# Tuning a nanobody against a cyanobacterial coiled-coil protein

The target, a coiled coil domain-containing protein from Cyanophyceae (possibly just one domain of it): MANQLNKTLEQNAENQKRYKEKVKAQIDKIDARIDEFRAKVDQAEADGKLKYQNMLEELTAKRDAAQQKFDELQNASESAWDDLQKGFESAWQELDQSFQKAVNNF

The starting binder, a 117-residue nanobody: QVQLAESGGGLVQPGGSLRLSCSASGGTFGSYTMGWYRQAPGKQRELVASITGPGLPLTNYADSVKGRFTISRDNVEKRVYLEMNNLKPEDTAVYYCNAFLGSDDYWGQGTQVTVSS

Folding the sequences together gives this model.
Amino acid sequence: MANQLNKTLEQNAENQKRYKEKVKAQIDKIDARIDEFRAKVDQAEADGKLKYQNMLEELTAKRDAAQQKFDELQNASESAWDDLQKGFESAWQELDQSFQKAVNNF
Amino acid sequence: QVQLAESGGGLVQPGGSLRLSCSASGGTFGSYTMGWYRQAPGKQRELVASITGPGLPLTNYADSVKGRFTISRDNVEKRVYLEMNNLKPEDTAVYYCNAFLGSDDYWGQGTQVTVSS
């Protein structure tokens, strides 16, 4: 009984660690794409530039919101993890939508 | 409202393979994190695998299934799959499809997977 509980806790911690690693890798990739998009906005002519600026601002805001939720998740106690993960994934889905919009338009 | 229906469960020998399918109707499928959970008799429901939205996919797997199970989604057909390879008796459970976004949390009725020698 005690050994099974300890094994379950170790499995949960390893799953959480892998999840955090995957999120961090994805945020790093998104940040590289945001830098690419920002460079395109900086080089754009005046007509149309406002639309790209607005999309980039939306994407950056969603990325920052997801990062804040991720920071909370990284500091979560075991008992808070499931609820914080659900809140984080809601912010992540909004980021996904903004990212797809940016990819389709830049 | 999203409605979820699982299929593909059954009886299989240890080492065998099964592919579970979950069809979604209603709602906006592409917005949801999709997941597979399982519940063995007398145990709590546990996450098996999850996959987030189509543009920035994050997959997550329980350690007990990593390397053996693969989650995927078909956003055109609004389906989620769980490919299960090298099945073990401890994988015996009712498997549930889940769709999650914010306060929305939808579940299917479940499909039985039995791995028995």
């Amino acid at each position: 009984m005690a050994n099974q509980l300890n094994k379950t806790l170790e499995q949960n911690a390893e799953n959480q660690k892998r999840y955090k690693e995957k999120v961090k890798a994805q945020i790093d990739k998104i940040d590289a794409r945001i830098d690419e998009f920002r460079a395109k906005v900086d080089q754009a002519e005046a007509d149309g530039k406002l639309k790209y600026q607005n999309m980039l601002e939306e994407l950056t805001a969603k990325r920052d919101a997801a990062q804040q939720k991720f920071d909370e998740l990284q500091n979560a106690s075991e008992s808070a993890w499931d609820d914080l993960q659900k809140g984080f994934e809601s912010a992540w889905q909004e980021l996904d939508q903004s990212f797809q919009k940016a990819v389709n338009n830049f | 409202q999203v409605q979820l229906a699982e299929s593909g469960g059954g009886l299989v020998q240890p080492g065998g393979s099964l592919r579970l399918s979950c069809s979604a109707s209603g709602g906006t499928f592409g917005s949801y994190t999709m997941g597979w959970y399982r519940q063995a008799p007398g145990k709590q429901r546990e996450l098996v695998a999850s996959i987030t939205g189509p543009g920035l996919p994050l997959t997550n797997y329980a350690d007990s299934v990593k390397g053996r199970f693969t989650i995927s989604r078909d956003n055109v057909e609004k389906r989620v799959y769980l490919e299960m390879n090298n099945l073990k008796p401890e994988d015996t459970a009712v498997y549930y499809c889940n769709a999650f976004l914010g306060s929305d949390d939808y579940w299917g009725q479940g499909t039985q997977v039995t791995v028995s020698s």

The site spans two helical stretches of the target, Gln11 to Arg33 and Gln85 to Gln100. It combines nonpolar residues such as Ile30, Trp92 and Phe99 with polar ones such as Gln93 and Asp96. Numbering is sequential along each chain, with no antibody scheme applied.

Nothing here is measured: every structure and outcome is a computer prediction. Each candidate makes one substitution in the working design, the best binder up to that point.

## 1. Should p.Pro54His be a priority?

No, predicted binding falls. Pro54, in CDR2, only grazes the target's Asp96 and Gln100. With the larger, more polar histidine, the binder has no reliable placement, so contacts cannot tell us why. Proline stays.

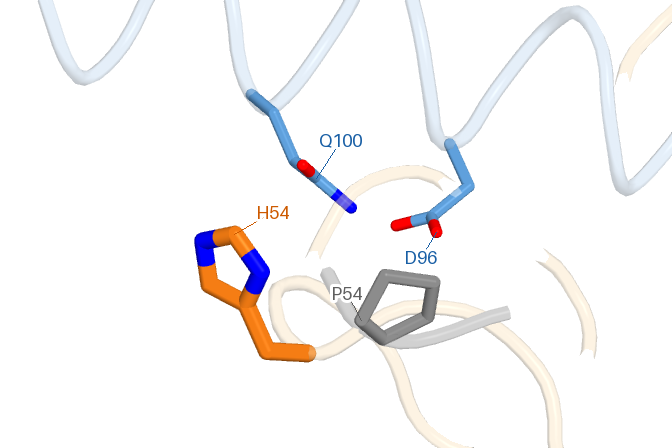
p.Pro54His near target Asp96 and Gln100, with the old side chain gray, the new one orange and target residues blue. In every panel, a dashed line is a polar contact in that particular model; a bond that most other predictions lack is treated as absent in the text.

## 2. Is p.Leu56Asn enhancing, neutral or detrimental?

Detrimental, the model predicts. Leu56 in CDR2 rests against the target's Ile30, Trp92, Leu95, Asp96 and Phe99, and its backbone hydrogen-bonds to Trp92 and Asp96. Asparagine yields no trustworthy complex, plausibly because a small polar amide suits this greasy patch poorly. Leucine stays.

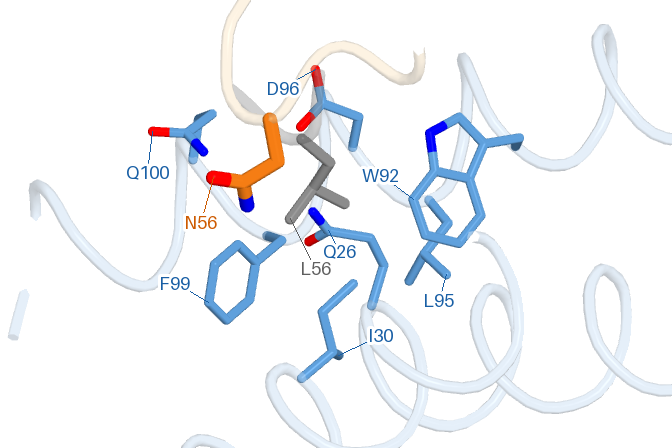
p.Leu56Asn among target Ile30, Trp92, Leu95, Asp96 and Phe99.

## 3. Can p.Pro54Val out-bind the working design?

Yes, it is predicted to. Where proline skimmed the surface, valine packs against the target's Gln100 and makes a backbone hydrogen bond to Asp96. Replacing proline frees a backbone NH, and valine's compactness may let it fit where histidine apparently does not. Binder Leu56 loses target Leu95 and binder Leu101 loses Gln93, but Val54 is carried forward.

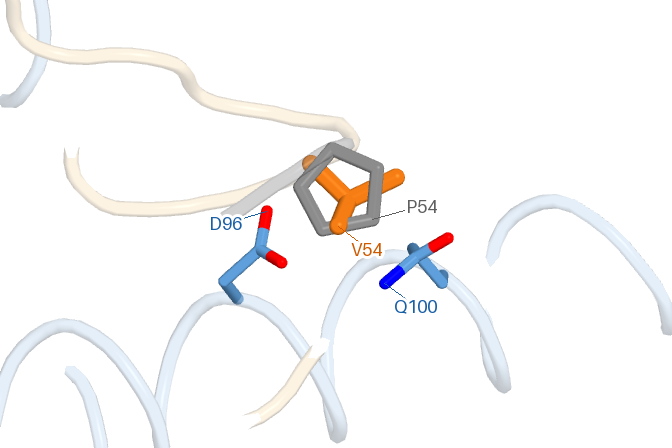
p.Pro54Val beside target Asp96 and Gln100.

## 4. What's the verdict on p.Gly55Ser?

Neutral, with predicted binding about the same. Serine keeps this CDR2 position's backbone hydrogen bond to the target's Asp96 and adds packing on Gln100. However, binder Val54 gives up Gln100, so the contact seems merely to change hands. Glycine stays.

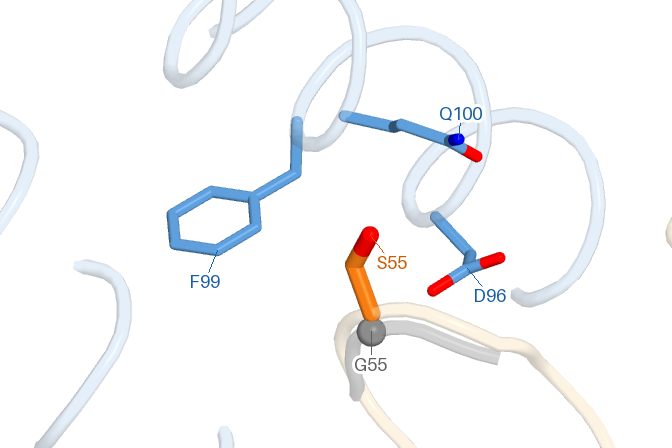
p.Gly55Ser near target Asp96, Phe99 and Gln100.

## 5. Suppose we introduce p.Thr33Val: what happens?

Binding is expected to improve. In the working design, Thr33 of CDR1 only brushes the target's Glu89 and Gln93. Valine swaps the hydroxyl for a methyl and packs on both, perhaps favoring their aliphatic stems. Binder Leu101 regains Gln93, while binder Lys66 stops packing on Arg18. Val33 joins the working design.

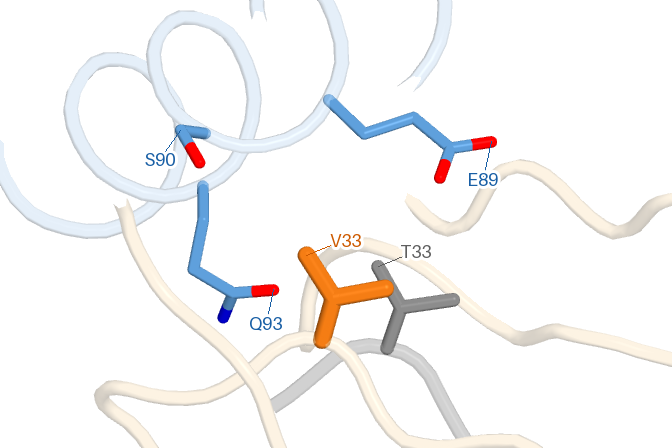
p.Thr33Val beside target Glu89, Ser90 and Gln93.

## 6. Is p.Gly53Tyr worth prioritizing?

No, predicted binding drops sharply. Gly53 in CDR2 hydrogen-bonds through its backbone to the target's Gln93, and with tyrosine the model cannot dock the binder convincingly. Such a close approach may leave no room for a ring, or the loop may need glycine's flexibility. Gly53 remains.

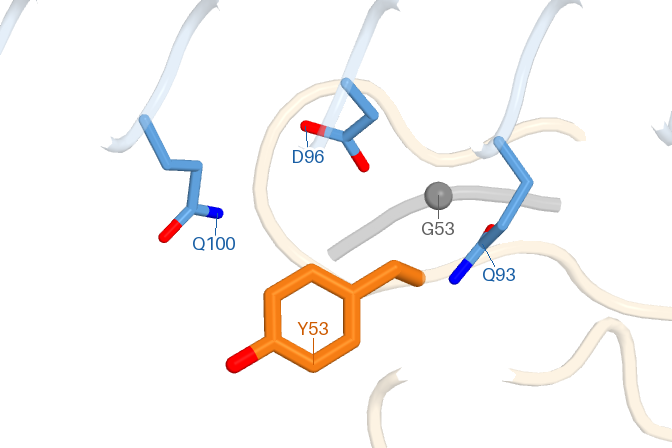
p.Gly53Tyr near target Gln93, Asp96 and Gln100.

## 7. How should we classify p.Leu56Pro?

As strongly detrimental to predicted affinity. Leu56 covers the target's Ile30, Trp92, Asp96 and Phe99, with backbone hydrogen bonds to Trp92 and Asp96. No dependable complex emerges with proline, which has less reach and no backbone NH, and so probably disturbs both packing and bonding. Leucine is kept.

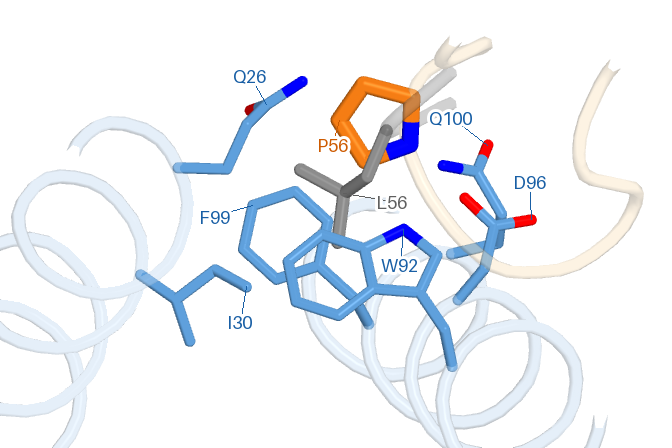
p.Leu56Pro laid onto the earlier design's pose, with target Ile30, Trp92, Asp96 and Phe99.

## 8. Can p.Ser50Ala beat the working design?

No, it falls far short in the prediction. Ser50 in CDR2 makes only glancing contact with the target's Glu89, yet removing its hydroxyl leaves the binder's position uncertain. The contacts don't explain a loss this large. Serine stays.

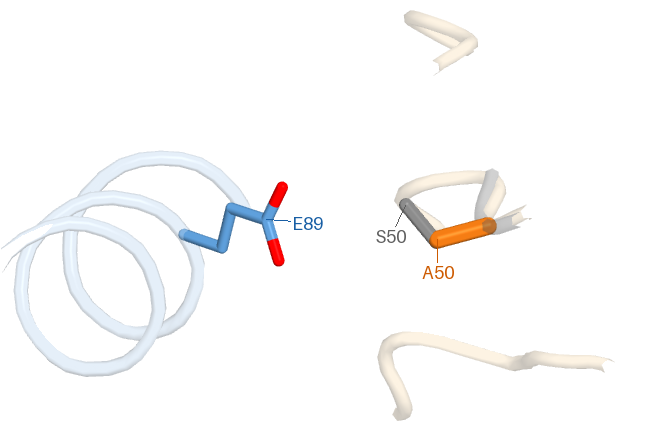
p.Ser50Ala laid onto the earlier design's pose, near target Glu89.

## 9. What should we make of p.Leu56Phe?

It is favorable: modelled binding improves. Phenylalanine keeps leucine's backbone hydrogen bonds and its packing on the target's Ile30, Trp92 and Phe99, while trading side-on contact with Asp96 for Gln26. A broad ring likely suits this partly aromatic patch. Although binder Asp105 loses its salt bridge to target Lys86, Phe56 is adopted.

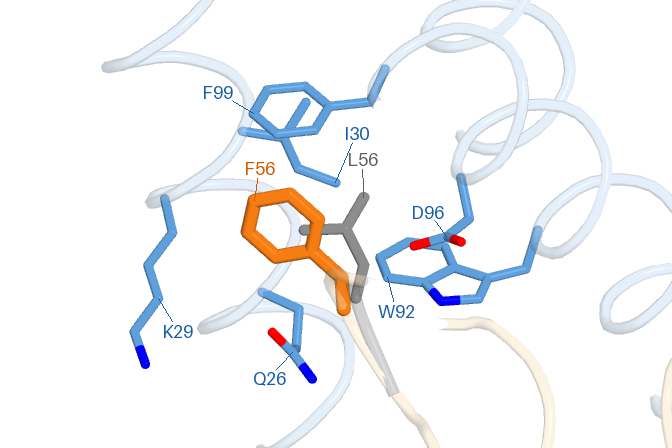
p.Leu56Phe among target Gln26, Ile30, Trp92, Asp96 and Phe99.

## 10. What would p.Val33Leu do to binding?

The model expects it to weaken greatly. Valine sits against the target's Glu89 and Gln93, whereas leucine scarcely reaches Gln93. Binder Ser31 and Val54 pick up contacts, but binder Thr52, Pro57 and Lys66 lose theirs with Gln93, Gln26 and Asn15, respectively. The longer side chain seems to shift the fit, so hydrophobicity alone is not enough. Valine stays.

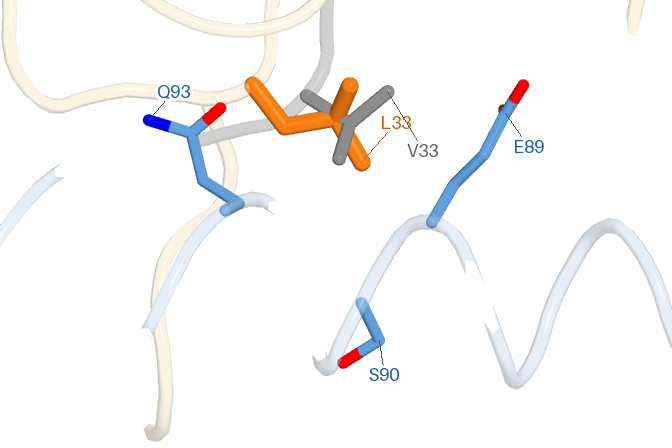
p.Val33Leu beside target Glu89, Ser90 and Gln93.

## 11. Does p.Gly55Asp deserve priority?

Yes, predicted binding rises. Aspartate retains the backbone hydrogen bond to the target's Asp96 but brings a like charge close to it, normally a liability. Meanwhile, binder Val54 packs on Gln100, and binder Phe56 exchanges Gln26 for Arg33. The gain may come from this resettling of the loop, since aspartate's own contacts don't account for it. Asp55 is carried forward.

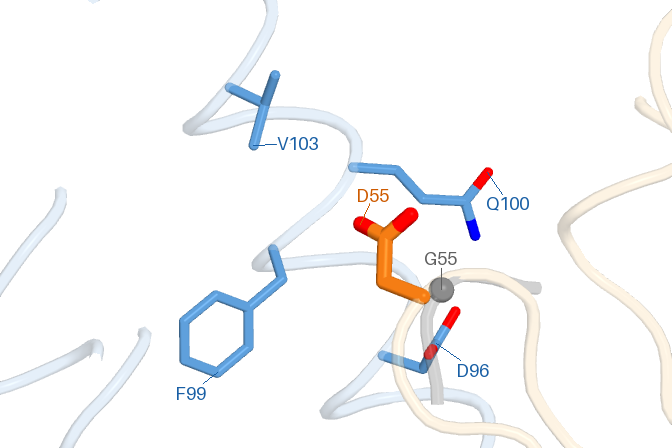
p.Gly55Asp near target Asp96, Phe99, Gln100 and Val103.

## 12. Does p.Phe56Met help, hurt or change nothing?

It hurts predicted affinity badly. Methionine preserves the backbone hydrogen bonds and still meets the target's Ile30, Trp92 and Phe99, but exchanges Lys29 and Arg33 for Leu95 and Asp96. Binder Asp55 gains Gln100, and binder Leu101 loses Glu94. A flexible chain apparently cannot replace a flat ring spanning both helices. Phenylalanine stays.

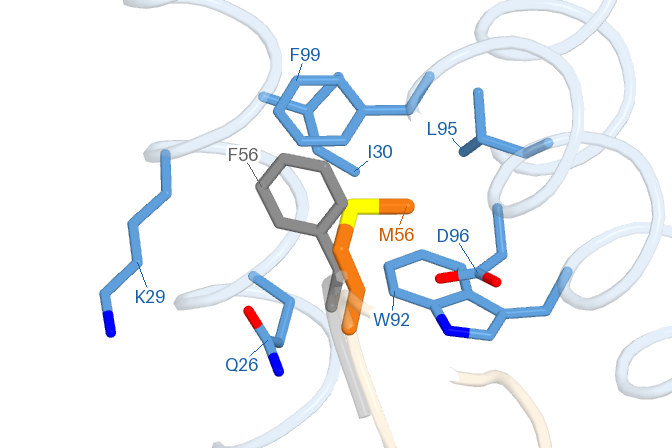
p.Phe56Met among target Lys29, Ile30, Trp92, Leu95, Asp96 and Phe99.

## 13. Could p.Thr52Gly outdo the working design?

No, its computed binding is far weaker. Thr52 in CDR2 nestles against the target's Glu89, Trp92 and Gln93, and with glycine the model finds no convincing arrangement. Deleting the side chain presumably sacrifices that packing and may loosen the loop. Threonine is retained.

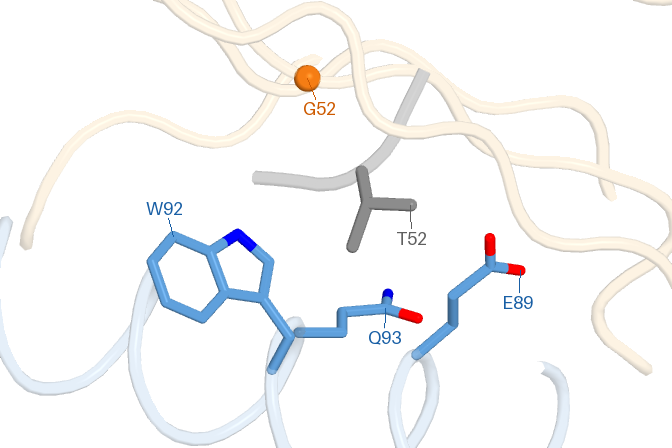
p.Thr52Gly beside target Glu89, Trp92 and Gln93.

## 14. What's the call on p.Leu58Ile?

Favorable, with stronger predicted binding. This CDR2 residue still packs on the target's Val23, Gln26, Phe88 and Trp92, but now touches Tyr19 instead of Lys22. Binder Thr59 gains hydrogen bonds to Lys22, and Phe56 a backbone bond to Gln26, though Thr52 loses Gln93. Moving the branch nearer the backbone may seat the loop better. Ile58 is adopted.

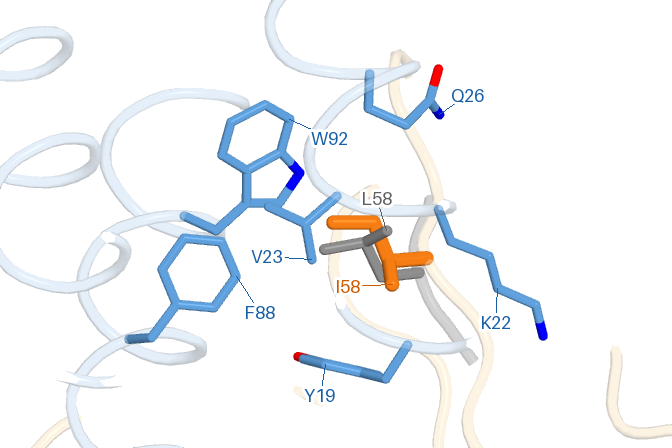
p.Leu58Ile among target Tyr19, Lys22, Val23, Gln26, Phe88 and Trp92.

## 15. Suppose p.Phe100Tyr goes in: how does binding respond?

The model predicts little change. Either ring at this CDR3 position lies against the target's Lys86. Tyrosine adds a hydrogen bond to Glu89, and binder Thr52 recovers Gln93. The new bond may only repay the cost of displacing water. Phenylalanine stays.

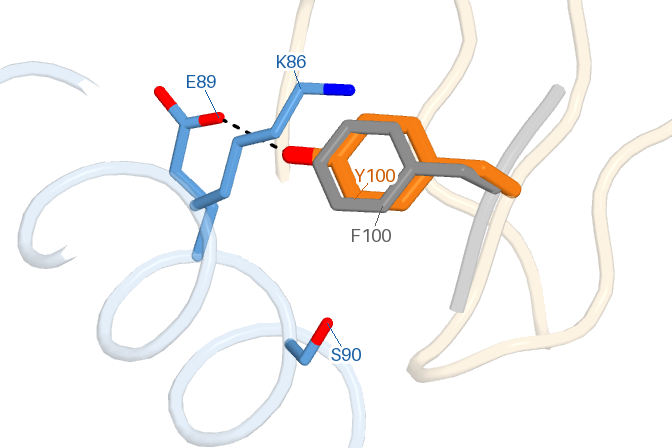
p.Phe100Tyr near target Lys86, Glu89 and Ser90.

## 16. Should p.Val33Thr go on the shortlist?

No, predicted binding falls steeply. Val33 packs on the target's Glu89 and Gln93, with a backbone hydrogen bond to Gln93. The original threonine just grazes both, and binder Leu101 loses Glu94. The two side chains are similar in shape, so the preference appears to be for a nonpolar surface. Valine stays.

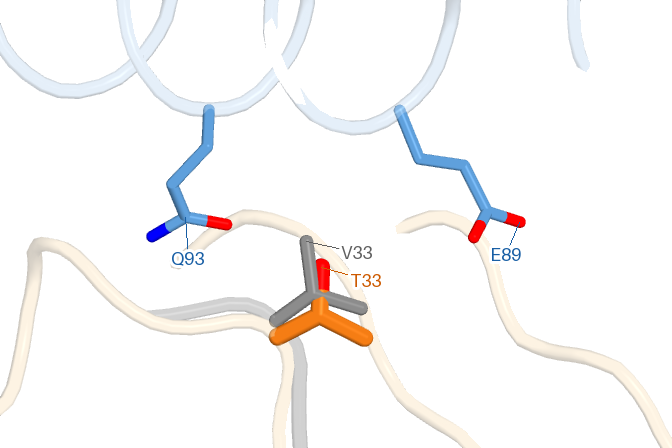
p.Val33Thr beside target Glu89 and Gln93.

## The resulting design

The best design carries p.Thr33Val/p.Pro54Val/p.Gly55Asp/p.Leu56Phe/p.Leu58Ile. It is predicted to bind far better than the starting nanobody, through a confidently modelled interface.

Its sequence: QVQLAESGGGLVQPGGSLRLSCSASGGTFGSYVMGWYRQAPGKQRELVASITGVDFPITNYADSVKGRFTISRDNVEKRVYLEMNNLKPEDTAVYYCNAFLGSDDYWGQGTQVTVSS

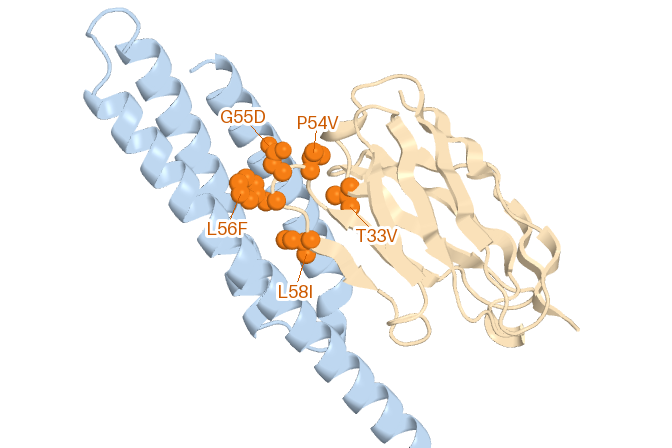
The whole final complex, with the target pale blue, the binder pale orange and side chains that differ from the start as orange spheres.

## What this target wants

The predictions favor a CDR2 that lays hydrophobic side chains across both helices. Binder position 56 does best with an aromatic ring against the target's Ile30, Trp92 and Phe99. Position 58 prefers isoleucine to leucine against Tyr19, Val23, Phe88 and Trp92. Backbone hydrogen bonds from this loop to Lys22, Gln26, Trp92, Gln93 and Asp96 surround that core.

At binder positions 33 and 54, the model prefers compact, nonpolar valine. It also favors aspartate at 55, despite the target's nearby Asp96. In CDR3, either phenylalanine or tyrosine serves at 100.

The predictions argue against asparagine, proline or methionine at 56, leucine or threonine at 33, histidine at 54 and tyrosine in place of Gly53. They also discourage trimming Ser50 or Thr52, a reminder that even a residue with little contact, like Ser50, can matter.